# Designing a minibinder against a Hahella anti-anti-sigma factor

The target is the anti-anti-sigma regulatory factor (antagonist of anti-sigma factor) from Hahella.

Target sequence: MSIDSQHDPEQNRLTLNGELTIYCAAEAKAPLLEHKDIDIDLSQLTELDGAGLQLLILAKRDRGARLVNASEAVNKVFSLTGLADMLE

Starting binder: DEEEDEDDEEDFEELIKLFEMFGGGDGDDDIKSLIKQFFKKASKNPEYREIFKIVRRILRFAKNNDLTEKEKQDIHKIIKDFLIFDPEIFN

This is the structural model for those sequences.
Amino acid sequence: MSIDSQHDPEQNRLTLNGELTIYCAAEAKAPLLEHKDIDIDLSQLTELDGAGLQLLILAKRDRGARLVNASEAVNKVFSLTGLADMLE
Amino acid sequence: DEEEDEDDEEDFEELIKLFEMFGGGDGDDDIKSLIKQFFKKASKNPEYREIFKIVRRILRFAKNNDLTEKEKQDIHKIIKDFLIFDPEIFN
Repeated sequence: MSIDSQHDPEQNRLTLNGELTIYCAAEAKAPLLEHKDIDIDLSQLTELDGAGLQLLILAKRDRGARLVNASEAVNKVFSLTGLADMLE
Repeated sequence: DEEEDEDDEEDFEELIKLFEMFGGGDGDDDIKSLIKQFFKKASKNPEYREIFKIVRRILRFAKNNDLTEKEKQDIHKIIKDFLIFDPEIFN
């Protein structure tokens, strides 16, 4: 299983679990772009590629999402690409 | 700077040169084609223009750092997957 999401409306938070990659981006798009001004919890992501990176950027810029609790895998991608300032 | 056509053309050529530094050069014609497709879409669609700017930012950042060969390969794959993913496919 590539990616799961869990929405907590009380905390206004969407937690992503698994791998956010080009192979599962279609499954992740709807939950990522469905909400506005939501905290996206990245602590459970074990893998992130360039397709996943684009989705997170779109959610941040188009939907006002905040990218919180980045895992080591996520931090590595954002640091390597020079985009770490997008993380909360 | 994104509002001038001549600046956009120079940015496209710079982006290709920057990408060639990380892509191994030869045989990456499909990546160059992907970059051309995004540049073409960016001239017509502000959403794609913003995506194009992010790719440029990534490549400029990578150029300005002393990356290992593995890190260069990681950047190349990140950019490739970034460019292959079309946000309009999922609308």

Nothing here was measured: all structures and effects on binding are computed predictions.

## 1. What does E4D/E47S/F85L do to the starting design?

Predicted binding is improved, and this variant becomes the reference, the design on which further substitutions are made. In the binder's C-terminal loop, L85 keeps phenylalanine's contacts with target A25, A51, Q54 and L55, so a smaller hydrophobic side chain seems sufficient. S47, in helix 3, adds a hydrogen bond to target R61, while D4 makes no lasting contact. No substitution can be credited alone.

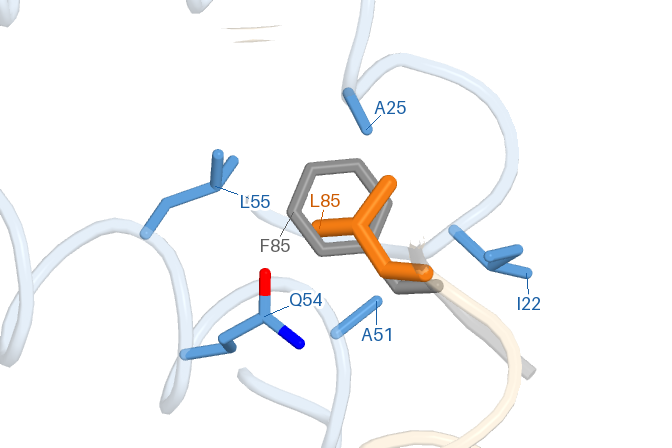
F85L beside target I22, A25, A51, Q54 and L55, with the old side chain gray, the new one orange and target residues blue. Only one of the repeated predictions is pictured each time, with dashes for its possible hydrogen bonds; the description keeps to bonds found in a majority of the models.

## 2. How does E3L/D74E/I89L compare with the reference?

Predicted binding is essentially unchanged, so the reference stays. The longer E74, in binder helix 4, forms a salt bridge with target K76 and rests against target L80. Loop residue L89 keeps its backbone hydrogen bond to target K29 and now packs against it too, while position 3 stays off the interface. Extra contacts need not add up to a gain.

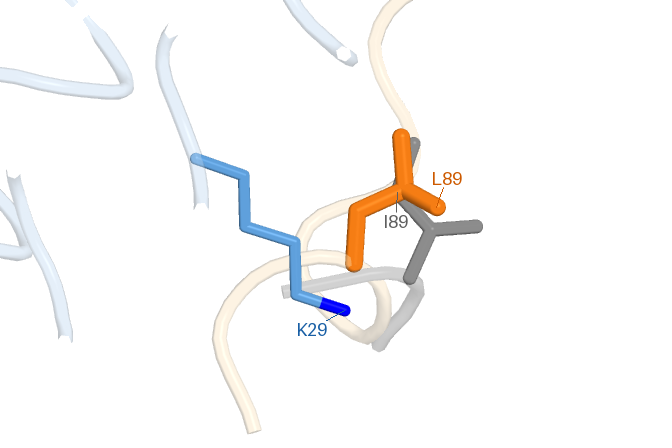
I89L next to target K29.

## 3. What happens with R57M/F82V/P87A?

The variant is expected to be a much weaker binder and is dropped. In helix 3, uncharged M57 gives up arginine's salt bridge to target D85 and its hydrogen bond to the target G82 backbone. In helix 4, the smaller V82 no longer reaches target L53 or I57 and loses its backbone hydrogen bond to target Q54. Both are plausible causes, since proline 87 was only brushing the target.

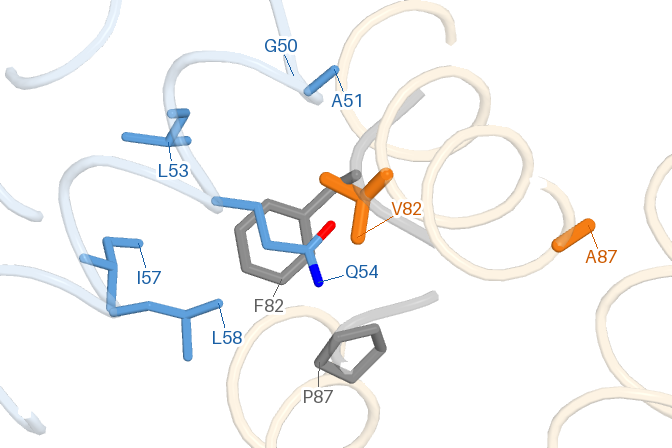
F82V and P87A with target G50, A51, L53, Q54, I57 and L58.

## 4. What is the effect of R57Y/I78R/L85D?

These substitutions are predicted to destabilize the complex severely and are not kept. The variant cannot be placed reliably on the target, so only the old contacts offer clues. Tyrosine cannot replace the charge that pairs with target D85. Charges also arrive where binder I78 lay against target T81 and binder L85 against target A25, A51 and L55, and burying them would probably be costly.

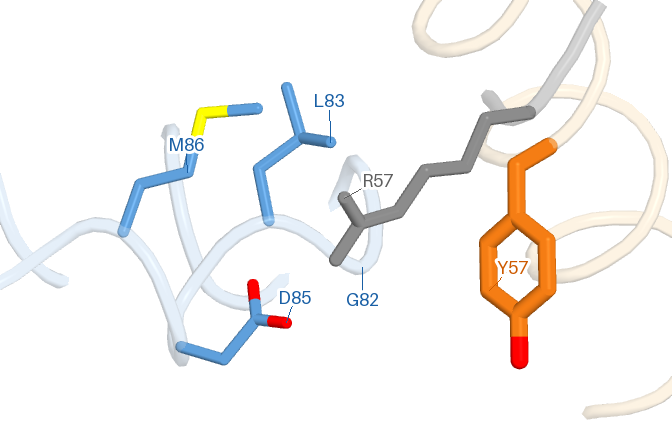
R57Y, with the variant laid onto the earlier design's pose, near target G82, L83, D85 and M86.

## 5. How does P46K/D74N/P87A/I89Y fare?

The result is a predicted loss, and the reference stands. K46 loses proline's faint contact with target R61, and A87 no longer grazes target L58. N74 still skims target L80, and Y89 retains the backbone hydrogen bond to target K29. These small shifts do not explain the outcome, though removing prolines could make the binder less rigid.

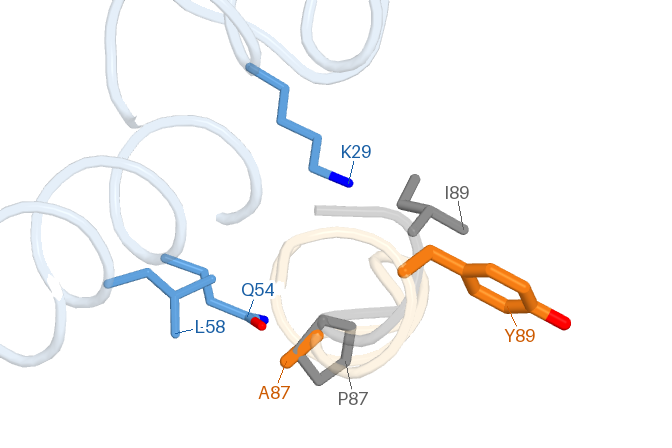
I89Y and P87A with target K29, Q54 and L58.

## 6. What does I89M do on its own?

It leaves predicted binding about the same and is not adopted. Methionine lies against target K29, whose long side chain offers a nonpolar surface, but the backbone hydrogen bond to that residue disappears. Either the packing compensates or the bond matters little.

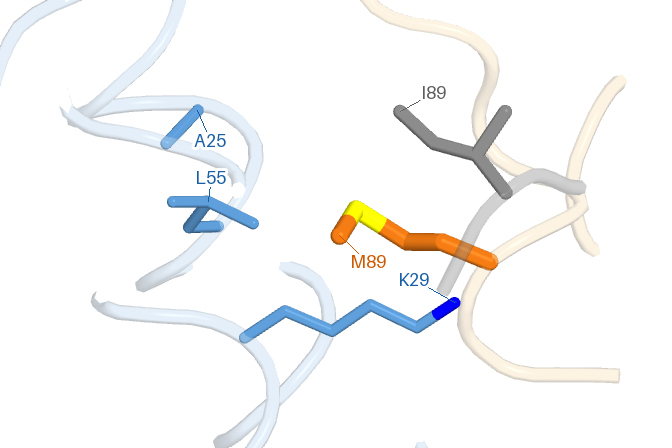
I89M beside target A25, K29 and L55.

## 7. And what about I84T?

No real change in binding is predicted, so the reference is retained. At the end of binder helix 4, threonine sits more closely against target I22 than isoleucine did, while binder I75 loses contact with target T81. Position 84 apparently tolerates a smaller, more polar side chain.

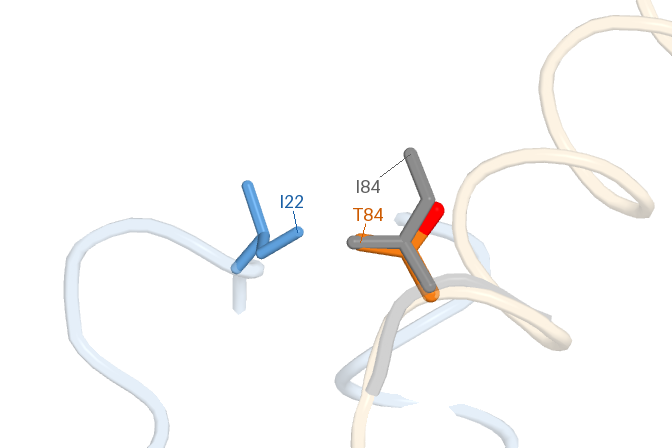
I84T next to target I22.

## 8. Where does E50Y/I75Q/P87K/F90E lead?

This set is predicted to diminish binding and is discarded. In the reference, F90 near the binder's C-terminus nestles against target K29, L33, L55 and L58. Glutamate is poorly suited to that largely hydrophobic patch and makes no lasting contact, nor does K87. Q75 trades packing on target L80 and T81 for a hydrogen bond to the backbone of the former. Y50 adds contact with target I57, which apparently cannot offset the losses.

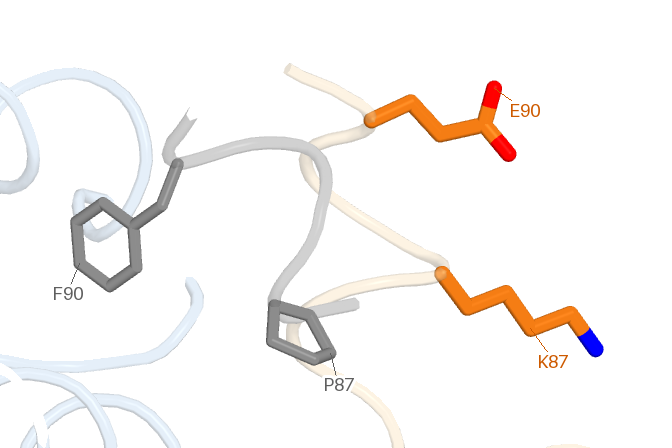
F90E and P87K, with the old binder laid onto the new pose and no target residue close enough to draw.

## 9. What follows from I58H/D86Y/F90L?

A large loss of binding is predicted, so none is carried forward. With no trustworthy placement of the variant, the new contacts are unknown. Histidine brings polarity where I58, in helix 3, lay against target T81 and L83, and leucine offers less surface than the F90 ring. Either could hurt, as could a bulky tyrosine at loop position 86, which only grazed target Q54.

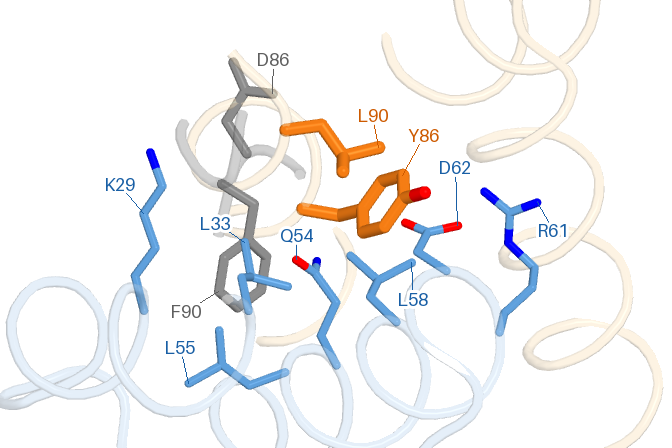
F90L and D86Y, with the variant laid onto the earlier design's pose, near target K29, L33, Q54, L55, L58, R61 and D62.

## 10. How does the design respond to F38Y/I54L/F61H/D81S?

The variant is expected to be a stronger binder and becomes the reference. In helix 4, D81 sat close to target D49, where like charges repel. Serine removes that charge and hydrogen-bonds to the target G50 backbone, an appealing explanation that no variant isolates. H61 stays against target T81 and G82 but leaves target L80, which binder L67 now touches. Binder L54 preserves the contact with target I57, and Y38 just reaches target Q54.

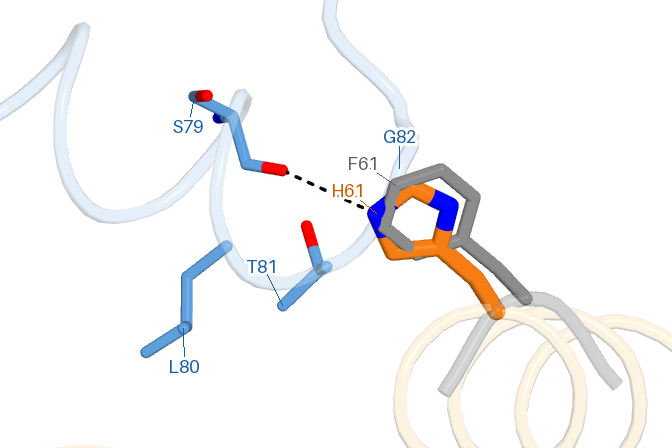
F61H beside target S79, L80, T81 and G82.

## 11. What comes of Y38F/E50Q/L85F/P87G?

Predicted binding is sharply reduced, and the reference is unchanged. Q50 turns a salt bridge with target R61 into a hydrogen bond, while F38 and G87 lose light contacts. F85 reaches target I22 and A25 but lacks leucine's backbone hydrogen bond to target Q54. Phenylalanine made that bond in the starting design, so the ring alone may not be responsible, and glycine may loosen the loop.

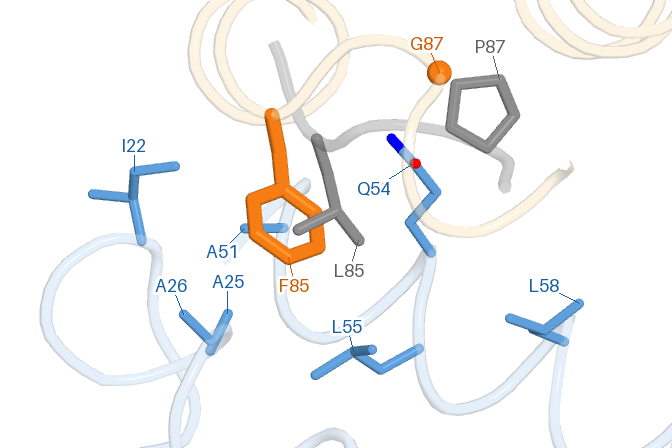
L85F and P87G with target I22, A25, A26, A51, Q54, L55 and L58.

## 12. What does E3L do by itself?

Predicted binding is effectively unchanged, and the substitution is left out. Neither side chain at this position in the binder's N-terminal loop engages the target, which fits the neutral result.

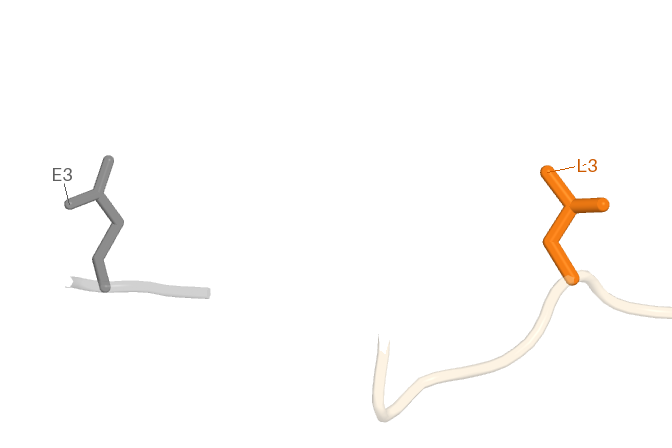
E3L, with the old binder laid onto the new pose and no target residue near enough to draw.

## 13. How does E71K/I75V/L85A/I89L perform?

It is expected to be a weaker binder, so the reference holds. Alanine at 85 touches only target A51, giving up leucine's contacts with target Q54 and L55, and is probably too short for this site. Binder R57 also loses its salt bridge to target D85. The other changes look milder: K71 and V75 still meet target L80, and L89 keeps its contacts while adding target A25.

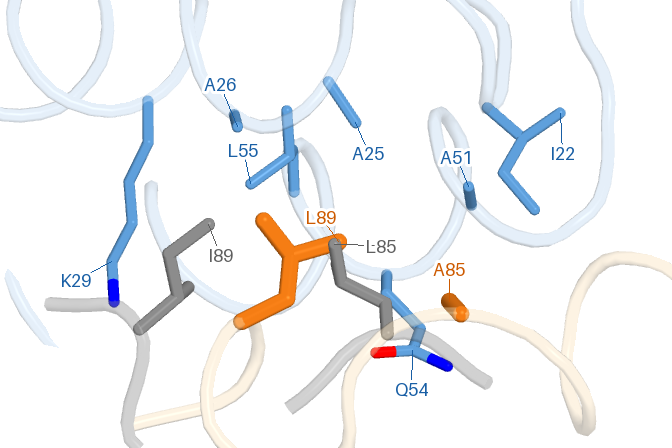
I89L and L85A with target I22, A25, A26, K29, A51, Q54 and L55.

## 14. What happens when F90W is made alone?

Tryptophan is predicted to destabilize the complex and is not kept. It still contacts target L33, L55, L58 and A59 and adds target D62, but loses target K29, L32 and R63. Neighboring binder I89 also comes away from target L55. As the only change, it suggests that this patch favors phenylalanine's shape over a larger ring system.

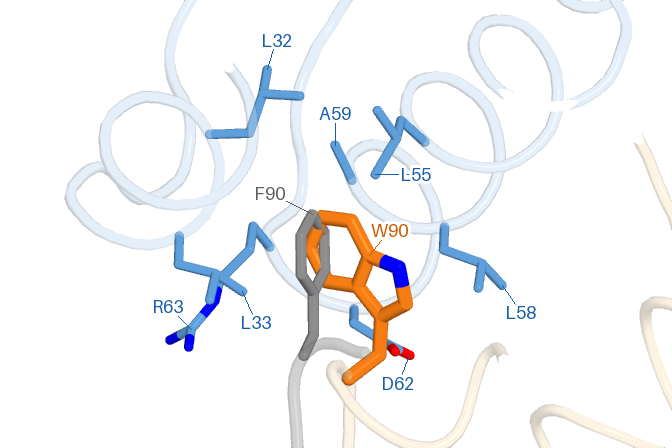
F90W among target L32, L33, L55, L58, A59, D62 and R63.

## 15. What does S47G/E50A/R57V/F82H bring?

It brings a large predicted loss and is set aside. G47, A50 and V57 all fall out of contact, stripping helix 3 of its salt bridges to target R61 and D85. The more polar H82 hydrogen-bonds to target Q54 but no longer meets target L53 or I57. The missing charge pairs are plausible contributors, and glycine may also weaken the helix.

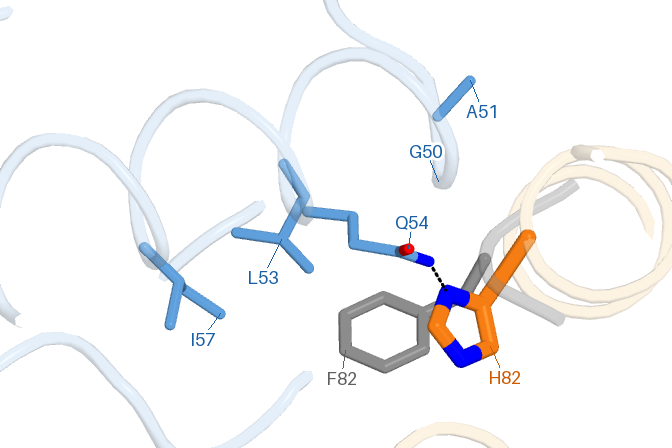
F82H beside target G50, A51, L53, Q54 and I57.

## 16. How does E50H/F82L/F90M measure up?

Predicted binding is reduced, leaving the reference in place. H50 touches target R61 without a salt bridge. L82 loses the backbone hydrogen bond to target Q54 and some packing, and M90 retains only target L55 and L58. Binder L85 also slips off target Q54 and L55, suggesting that the aromatic rings help seat this whole segment.

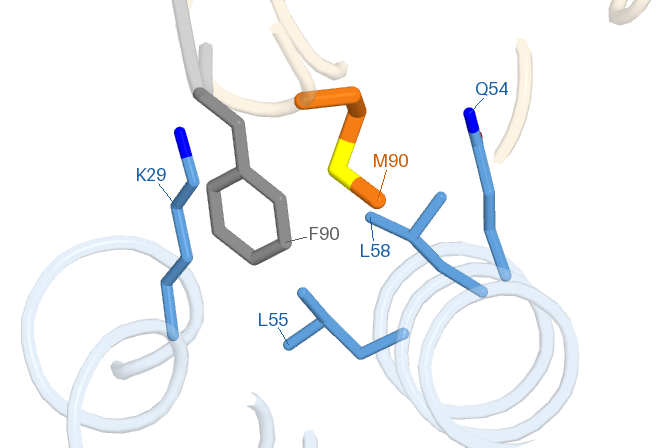
F90M, with the old binder laid onto the new pose, near target K29, Q54, L55 and L58.

## 17. What is the effect of I51S?

This substitution is predicted to boost binding and yields a new reference. In helix 3, isoleucine merely rested against target Q54, whereas serine hydrogen-bonds to it. A small hydroxyl probably suits that polar amide better. The predicted gain comes even though binder F82 loses contact with target L53 and I57, so those contacts appear dispensable.

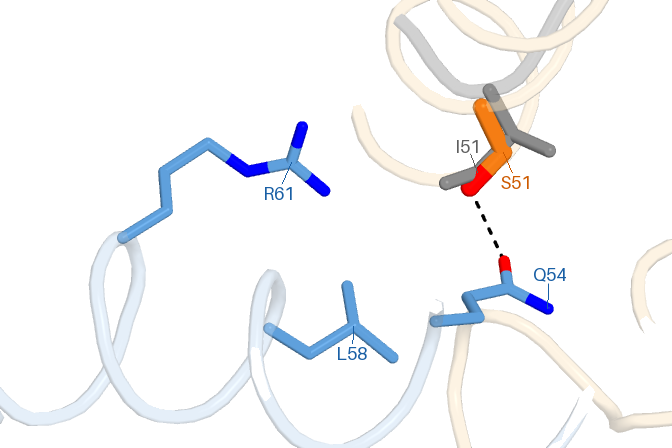
I51S with target Q54, L58 and R61.

## The resulting design

The best design overall is the one from round 17, carrying E4D/F38Y/E47S/I51S/I54L/F61H/D81S/F85L. It is expected to be a much stronger binder than the starting design, and its interface is modelled with confidence.

Final binder: DEEDDEDDEEDFEELIKLFEMFGGGDGDDDIKSLIKQYFKKASKNPSYRESFKLVRRILRHAKNNDLTEKEKQDIHKIIKSFLILDPEIFN

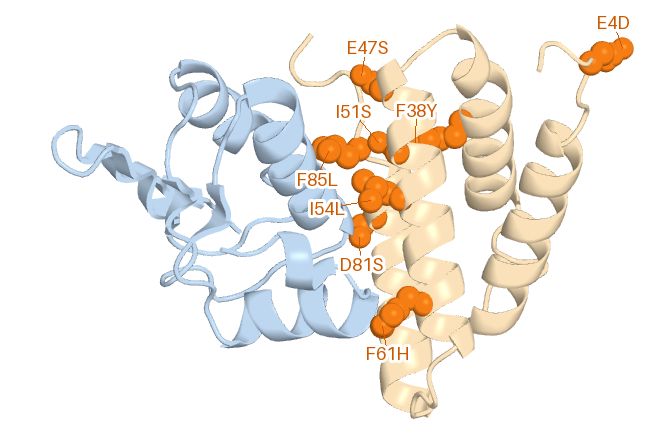
The whole final complex, with the target pale blue, the binder pale orange and side chains that differ from the start as orange spheres.

## What this target wants from a binder

The predictions favor well-fitted hydrophobic side chains at the end of the binder: F90 against target L32, L33, L55, L58 and A59, L85 against target A51 and L55, and F82 against target G50 and Q54. Along the helices, binder L54, I58, I75 and I78 cover target I57, L80, T81 and L83.

Around this packing, they favor complementary polar groups: serine at binder 51 for target Q54, a small uncharged residue at 81 near target D49 and G50, arginine at 57 for target D85, and glutamate at 50 near target R61. Binder position 3 tolerates leucine, 84 threonine and 89 methionine.

They disfavor tryptophan at binder 90 and, less certainly, smaller residues at 82 or 90, alanine at 85, charged or polar residues in the hydrophobic sites, and removal of E50, R57 or P87. Among the changes that shift predicted binding, only I51S and F90W are tested alone, so the other preferences are inferred from combinations.